Researcher: The surface this nanobody covers on its target, a bacterial BrnT family toxin, takes in an exposed strand, the loops at either end and the helix near the C-terminus.

The target sequence is MNCVWDPKKNRRNVARHGIAFEDAVKIFEGPTLEQVDERFDYGEVRVYAVGVVNGIEITVIYTDIPPGGRRIISAWRAERHEREAYWKSIR

The starting nanobody is QVQLVESGGGLVQPGGSLRLSCVASGFTFSNYWMNWFRQAPGKEREFVAGVNGPNGNTYYADSVKGRFTVSRDDAKNTVYLQMNSLKPEDTGVYYCKRVDIFSGEALWGQGTQVTVSS

Backbone model:
Amino acid sequence: MNCVWDPKKNRRNVARHGIAFEDAVKIFEGPTLEQVDERFDYGEVRVYAVGVVNGIEITVIYTDIPPGGRRIISAWRAERHEREAYWKSIR
Amino acid sequence: QVQLVESGGGLVQPGGSLRLSCVASGFTFSNYWMNWFRQAPGKEREFVAGVNGPNGNTYYADSVKGRFTVSRDDAKNTVYLQMNSLKPEDTGVYYCKRVDIFSGEALWGQGTQVTVSS
């Protein structure tokens, strides 16, 4: 699974959230809770994915890039409601 | 109205098979992870299997790996649970569940009874 991103967005994400996209995409190596975000029309399909890297719950926002790729848009340490949703889905 | 309706439960002998269905309505089914849970008498509900909508990936409780297969048909708004090599400890009410990441709320179906007994 190929993940790509804009280096400028990655640097901004580090400044804002303390998380590099290189680390965040490791959530896809394990179980993820994913949901298409229908709350707003972004002009593209945006997916929220919650997973775990080294014991830390991380939320990643991405859009699909056919064929088989993901463009990473944002990532942050999962908020309480996102962590709760993740663990509700598998516990 | 948003709802989940399970079907396909029944009485089966150990070693047998059943296929459960859960039909969803009132929301965009393909956007959501769909889950199966079960509840044995006197026990809490426990996770069985789940399938993601966006990527189609599947996840299983250790107790059912290799015996159960979860799948989905987005055109029919349906998630399935194929249960093979059934054991008495698989007995319980099986529920379909959707969790919404943004609200944190869970939607449950009414359940379908599975009984594995000689």

Modeller: All structures and binding effects here, however plausible, are computed rather than measured. Numbering runs sequentially along each chain, without an antibody scheme. Each trial alters the baseline, meaning the best binder so far.

Researcher: The first trial is Y59→F in CDR2. The tyrosine rests on target P31 and hydrogen-bonds to the backbone of T32. Is this variant going to bind worse?

Modeller: No, about equally, by prediction. Phenylalanine loses the hydrogen bond but lies against target G30 and P31, so the ring may be enough. The baseline keeps Y59.

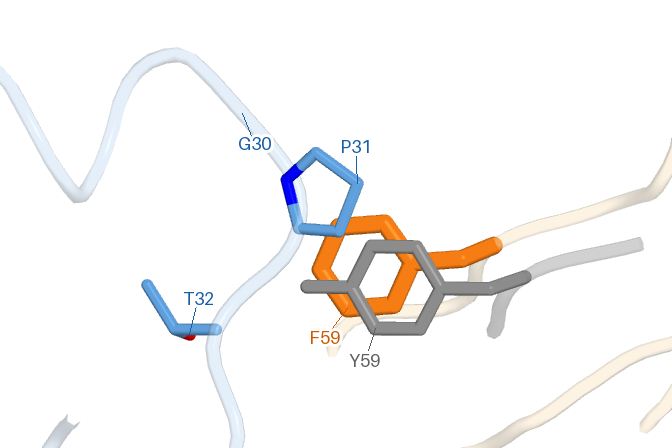
Y59→F beside target G30, P31 and T32, with the old side chain gray, the new one orange and target residues blue. Each close-up shows one of several predicted models, with close polar atoms joined by dashes; the discussion ignores those that don't recur across predictions.

Researcher: In CDR3, D100 hydrogen-bonds to target Q35. What does D100→S do?

Modeller: It weakens predicted binding. Serine only grazes target Q35 and A85, and is probably too short to make that bond. D100 stays.

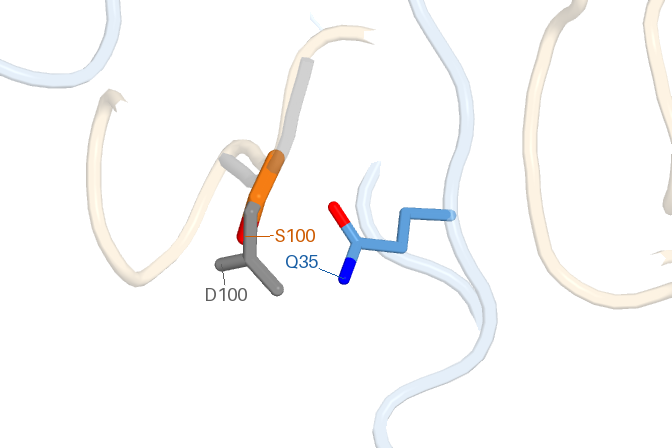
D100→S with target Q35.

Researcher: T28 in CDR1 touches target E38 and hydrogen-bonds to it. Does T28→V leave affinity intact?

Modeller: Yes, computed affinity is intact. Valine has no hydroxyl and hardly meets E38, which suggests that bond contributes little. With no gain, T28 remains.

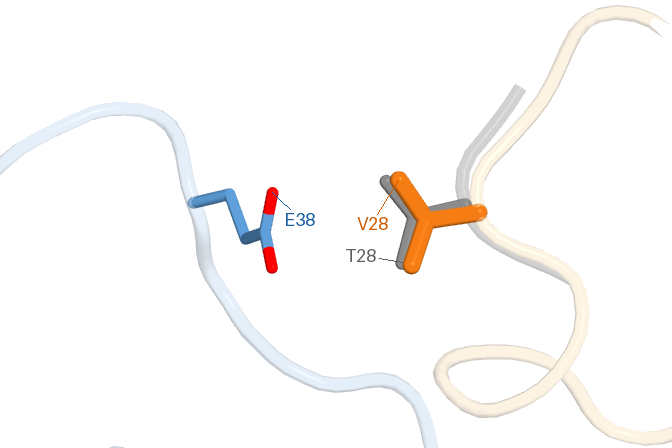
T28→V with target E38.

Researcher: Next come W33→Y in CDR1 and F102→P in CDR3 together. The tryptophan contacts target T32, L33, S89 and I90, and the phenylalanine covers Q35, D37, R39 and Y48. Should the pair bind worse?

Modeller: No, it is predicted to bind better and becomes the baseline. Y33 keeps target L33, S89 and I90 and adds a hydrogen bond to the S89 backbone. P102 retains only Y48 but makes a backbone hydrogen bond to target H81, while binder G104 loses its bond to K88. This trial alone cannot say which substitution helps.

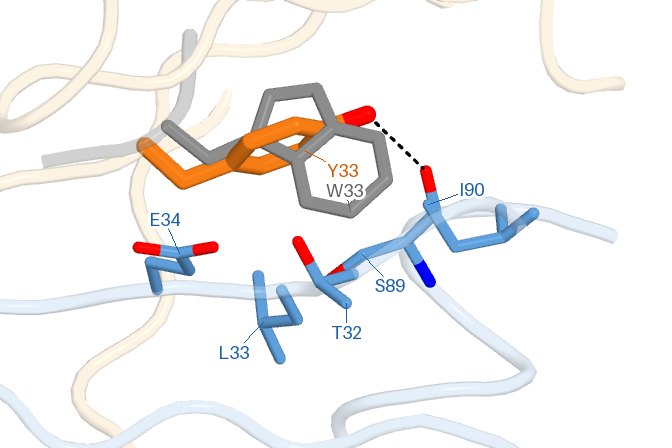
W33→Y among target T32, L33, E34, S89 and I90.

Researcher: What do Y33→N and I101→W do together? Y33 has the contacts just described. I101, in CDR3, touches target L33, E34, Q35, V50 and E82, and its backbone bonds to Q35.

Modeller: They weaken predicted binding greatly, and both are discarded. No reliable bound arrangement emerges, so there are no contacts to interpret. Losing the ring at 33 or crowding the site at 101 could be responsible.

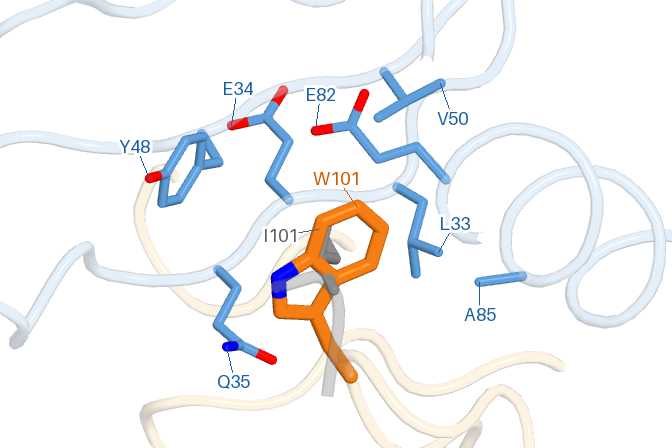
I101→W with target L33, E34, Q35, Y48, V50, E82 and A85.

Researcher: Does I101→V alone, shortening that same isoleucine, preserve affinity?

Modeller: Yes, in the model it does. Valine touches only target L33 and Q35 but keeps the backbone bond, which may be the essential part. I101 is retained.

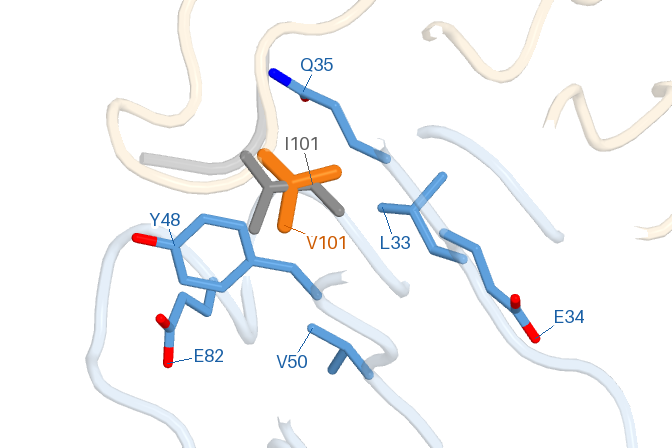
I101→V near target L33, Q35 and V50.

Researcher: D100→E lengthens the acid that bonds to target Q35. Is that going to bind worse?

Modeller: Yes, worse, as modelled. Glutamate merely brushes Q35, and binder P102 loses its bond to target H81. Taken with serine, this suggests the Q35 bond needs aspartate's particular reach, so D100 stays.

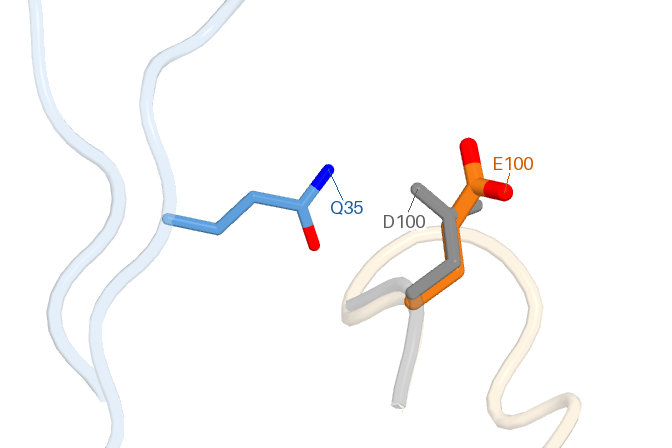
D100→E with target Q35.

Researcher: P102 sits against target Y48 and bonds through its backbone to H81. What does the reversion P102→F do?

Modeller: It strengthens predicted binding and gives a new baseline. The ring again covers target Q35, D37, R39 and Y48, probably burying more surface than proline can, and binder G104 regains its bond to K88. Only W33→Y now differs from the start, so the tyrosine accounts for the earlier gain.

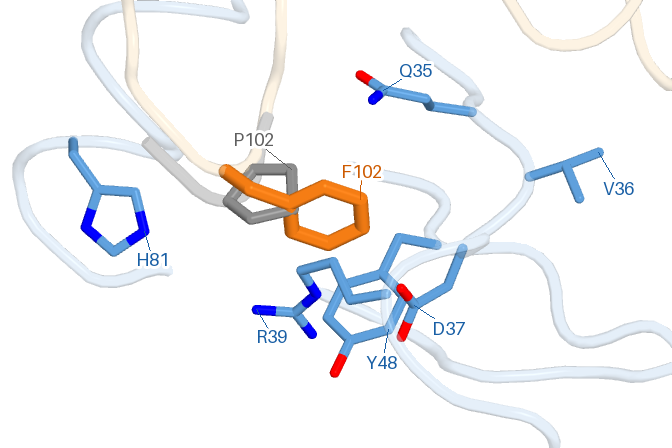
P102→F with target Q35, D37, R39, Y48 and H81.

Researcher: G104 in CDR3 has just that backbone bond to target K88. Does affinity survive G104→N?

Modeller: Yes, expected affinity is about unchanged. Asparagine keeps the bond, touches target H81 and adds hydrogen bonds to E84 and K88, while binder I101 loses target V50. Exposed polar bonds may only repay the cost of displacing water. G104 remains.

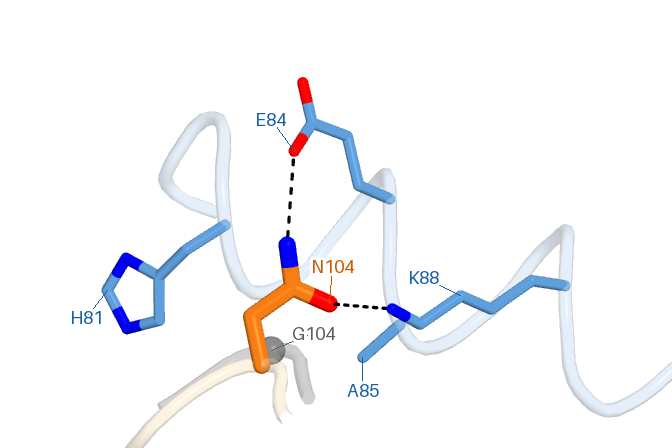
G104→N beside target H81, E84, A85 and K88.

Researcher: And G104→A, adding a methyl to the same glycine: will that bind worse?

Modeller: No, better, according to the prediction, and A104 joins the baseline. It nestles against target H81 and E84 and keeps the K88 bond. A methyl plausibly fills a small gap and steadies the loop without burying a polar group.

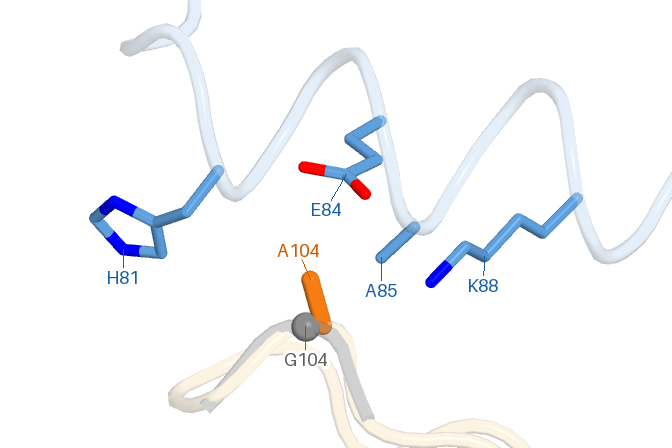
G104→A beside target H81, E84, A85 and K88.

Researcher: Y33 spans target L33, S89 and I90 and bonds to the S89 backbone. What does Y33→I do?

Modeller: It weakens modelled binding, so Y33 stays. Isoleucine reaches only target L33. Binder N35 also loses target S89, although binder F37 and V99 pick it up. Losing tyrosine's reach to the helix may contribute.

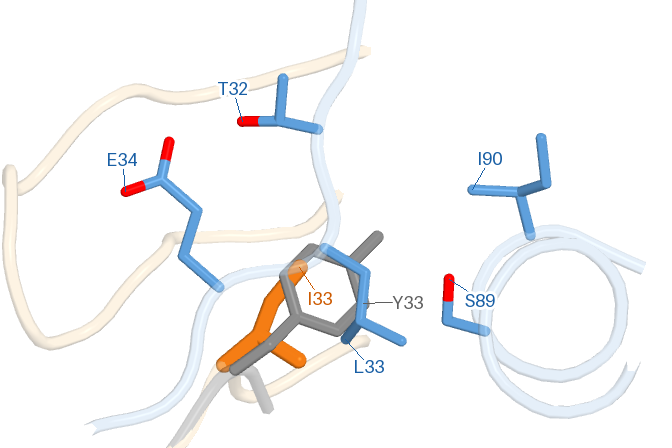
Y33→I among target T32, L33, E34, S89 and I90.

Researcher: Does Y33→V, replacing that same tyrosine, leave affinity intact?

Modeller: Yes, predicted affinity holds, though Y33 is kept. Valine contacts target L33 and E34, while binder F37 gains S89 and I90. Since valine also lacks the S89 bond, that loss alone cannot explain isoleucine's result. The contacts don't clearly account for the difference.

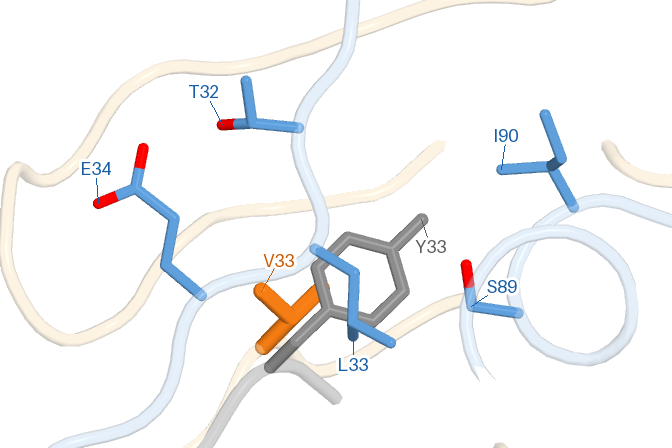
Y33→V among target T32, L33, E34, S89 and I90.

Researcher: I101 currently touches target L33, E34, Q35, Y48 and V50, with its backbone bond to Q35. Is the I101→P variant going to bind worse?

Modeller: Yes, far worse in the prediction, and it is dropped. Proline still meets target L33, Q35 and Y48, but it has no backbone NH to donate and the bond disappears. Valine keeps that bond and is tolerated, so the lost bond, perhaps with a distorted loop, is the likely cause.

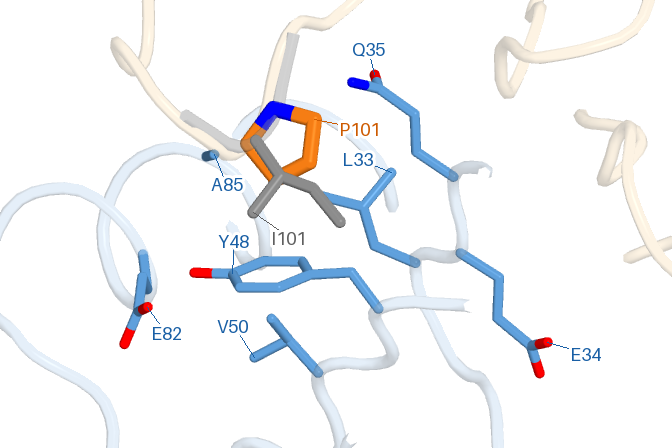
I101→P near target L33, E34, Q35, Y48 and V50.

Researcher: Y32 in CDR1 leans on target Q35. What does Y32→T do?

Modeller: It weakens computed binding. Threonine scarcely reaches target E34 or Q35, and binder N35 and A104 lose contacts with the helix. The ring probably covers Q35 and supports the surrounding fit, so Y32 remains.

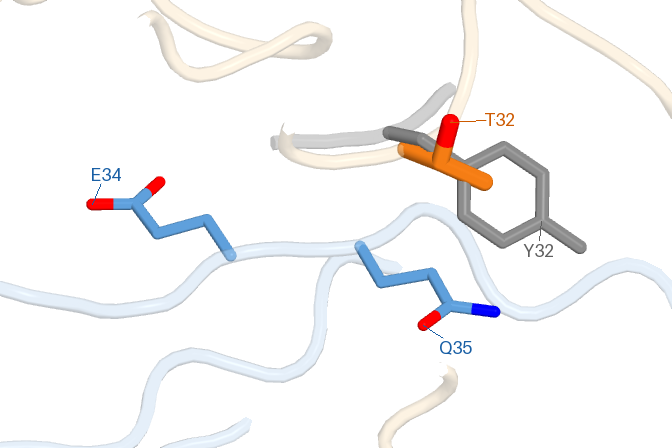
Y32→T with target E34 and Q35.

Researcher: A104 rests on target H81 and E84 and bonds to K88. Does A104→S maintain affinity?

Modeller: No, predicted affinity drops. Serine makes no persistent target contact, not even the backbone bond. Its hydroxyl may prefer water, without asparagine's reach to compensating partners. A104 stays.

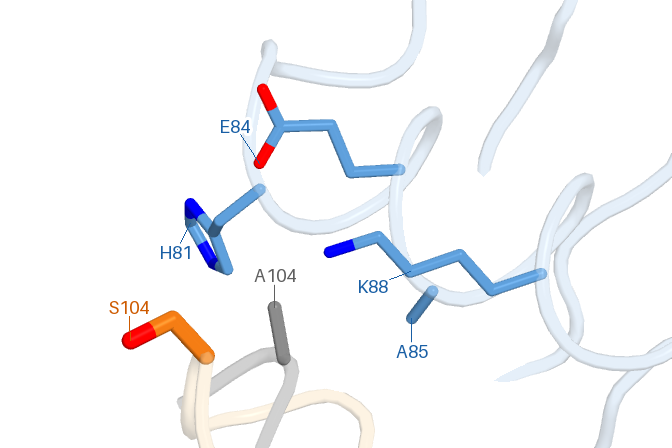
A104→S beside target H81, E84, A85 and K88.

Researcher: P54 in CDR2 contacts target E34 and V47. Should P54→V bind worse?

Modeller: No, it is expected to bind about equally. Valine keeps V47 and loses E34, so a small nonpolar side chain seems sufficient. The baseline keeps P54.

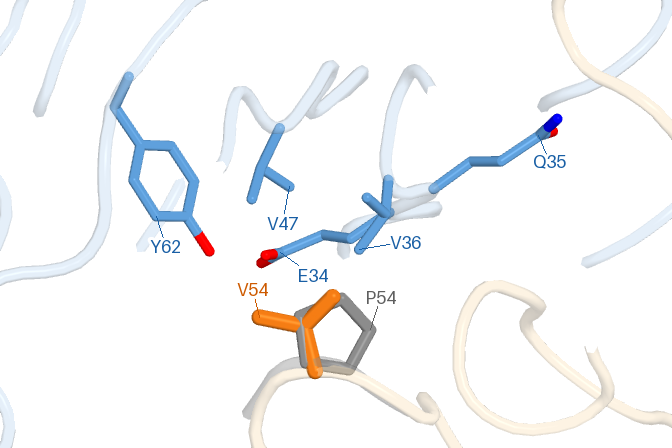
P54→V with target E34, Q35, V36, V47 and Y62.

Researcher: Which design is best overall?

Modeller: The one carrying W33→Y and G104→A. It is predicted to bind far better than the start, with a confidently modelled interface.

Its sequence is QVQLVESGGGLVQPGGSLRLSCVASGFTFSNYYMNWFRQAPGKEREFVAGVNGPNGNTYYADSVKGRFTVSRDDAKNTVYLQMNSLKPEDTGVYYCKRVDIFSAEALWGQGTQVTVSS

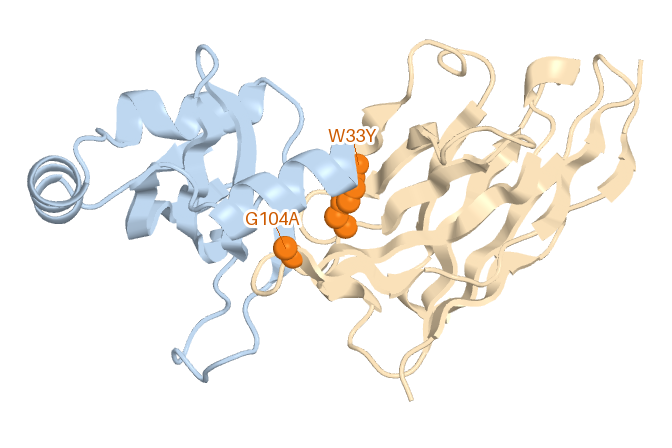
The whole final complex, with the target pale blue, the binder pale orange and side chains that differ from the start as orange spheres.

Researcher: So what does this target want from a binder?

Modeller: The predictions favor a close fit around target Q35 and its strand. On the binder, that means an aromatic ring at 32, aspartate at 100, a branched nonpolar residue at 101 with its backbone NH available, and phenylalanine at 102 reaching across to target R39 and Y48.

Toward the target's helix, they favor tyrosine at binder position 33, linking target L33 to S89 and I90, although valine does about as well. They also favor alanine at 104, against target H81 and E84. Binder positions 28, 54 and 59 tolerate the nonpolar replacements tried.

The substitutions to avoid are proline at 101 above all, proline at 102, serine or glutamate at 100, threonine at 32, isoleucine at 33, serine at 104, and asparagine at 33 combined with tryptophan at 101. Extra hydrogen bonds do not by themselves guarantee stronger predicted binding.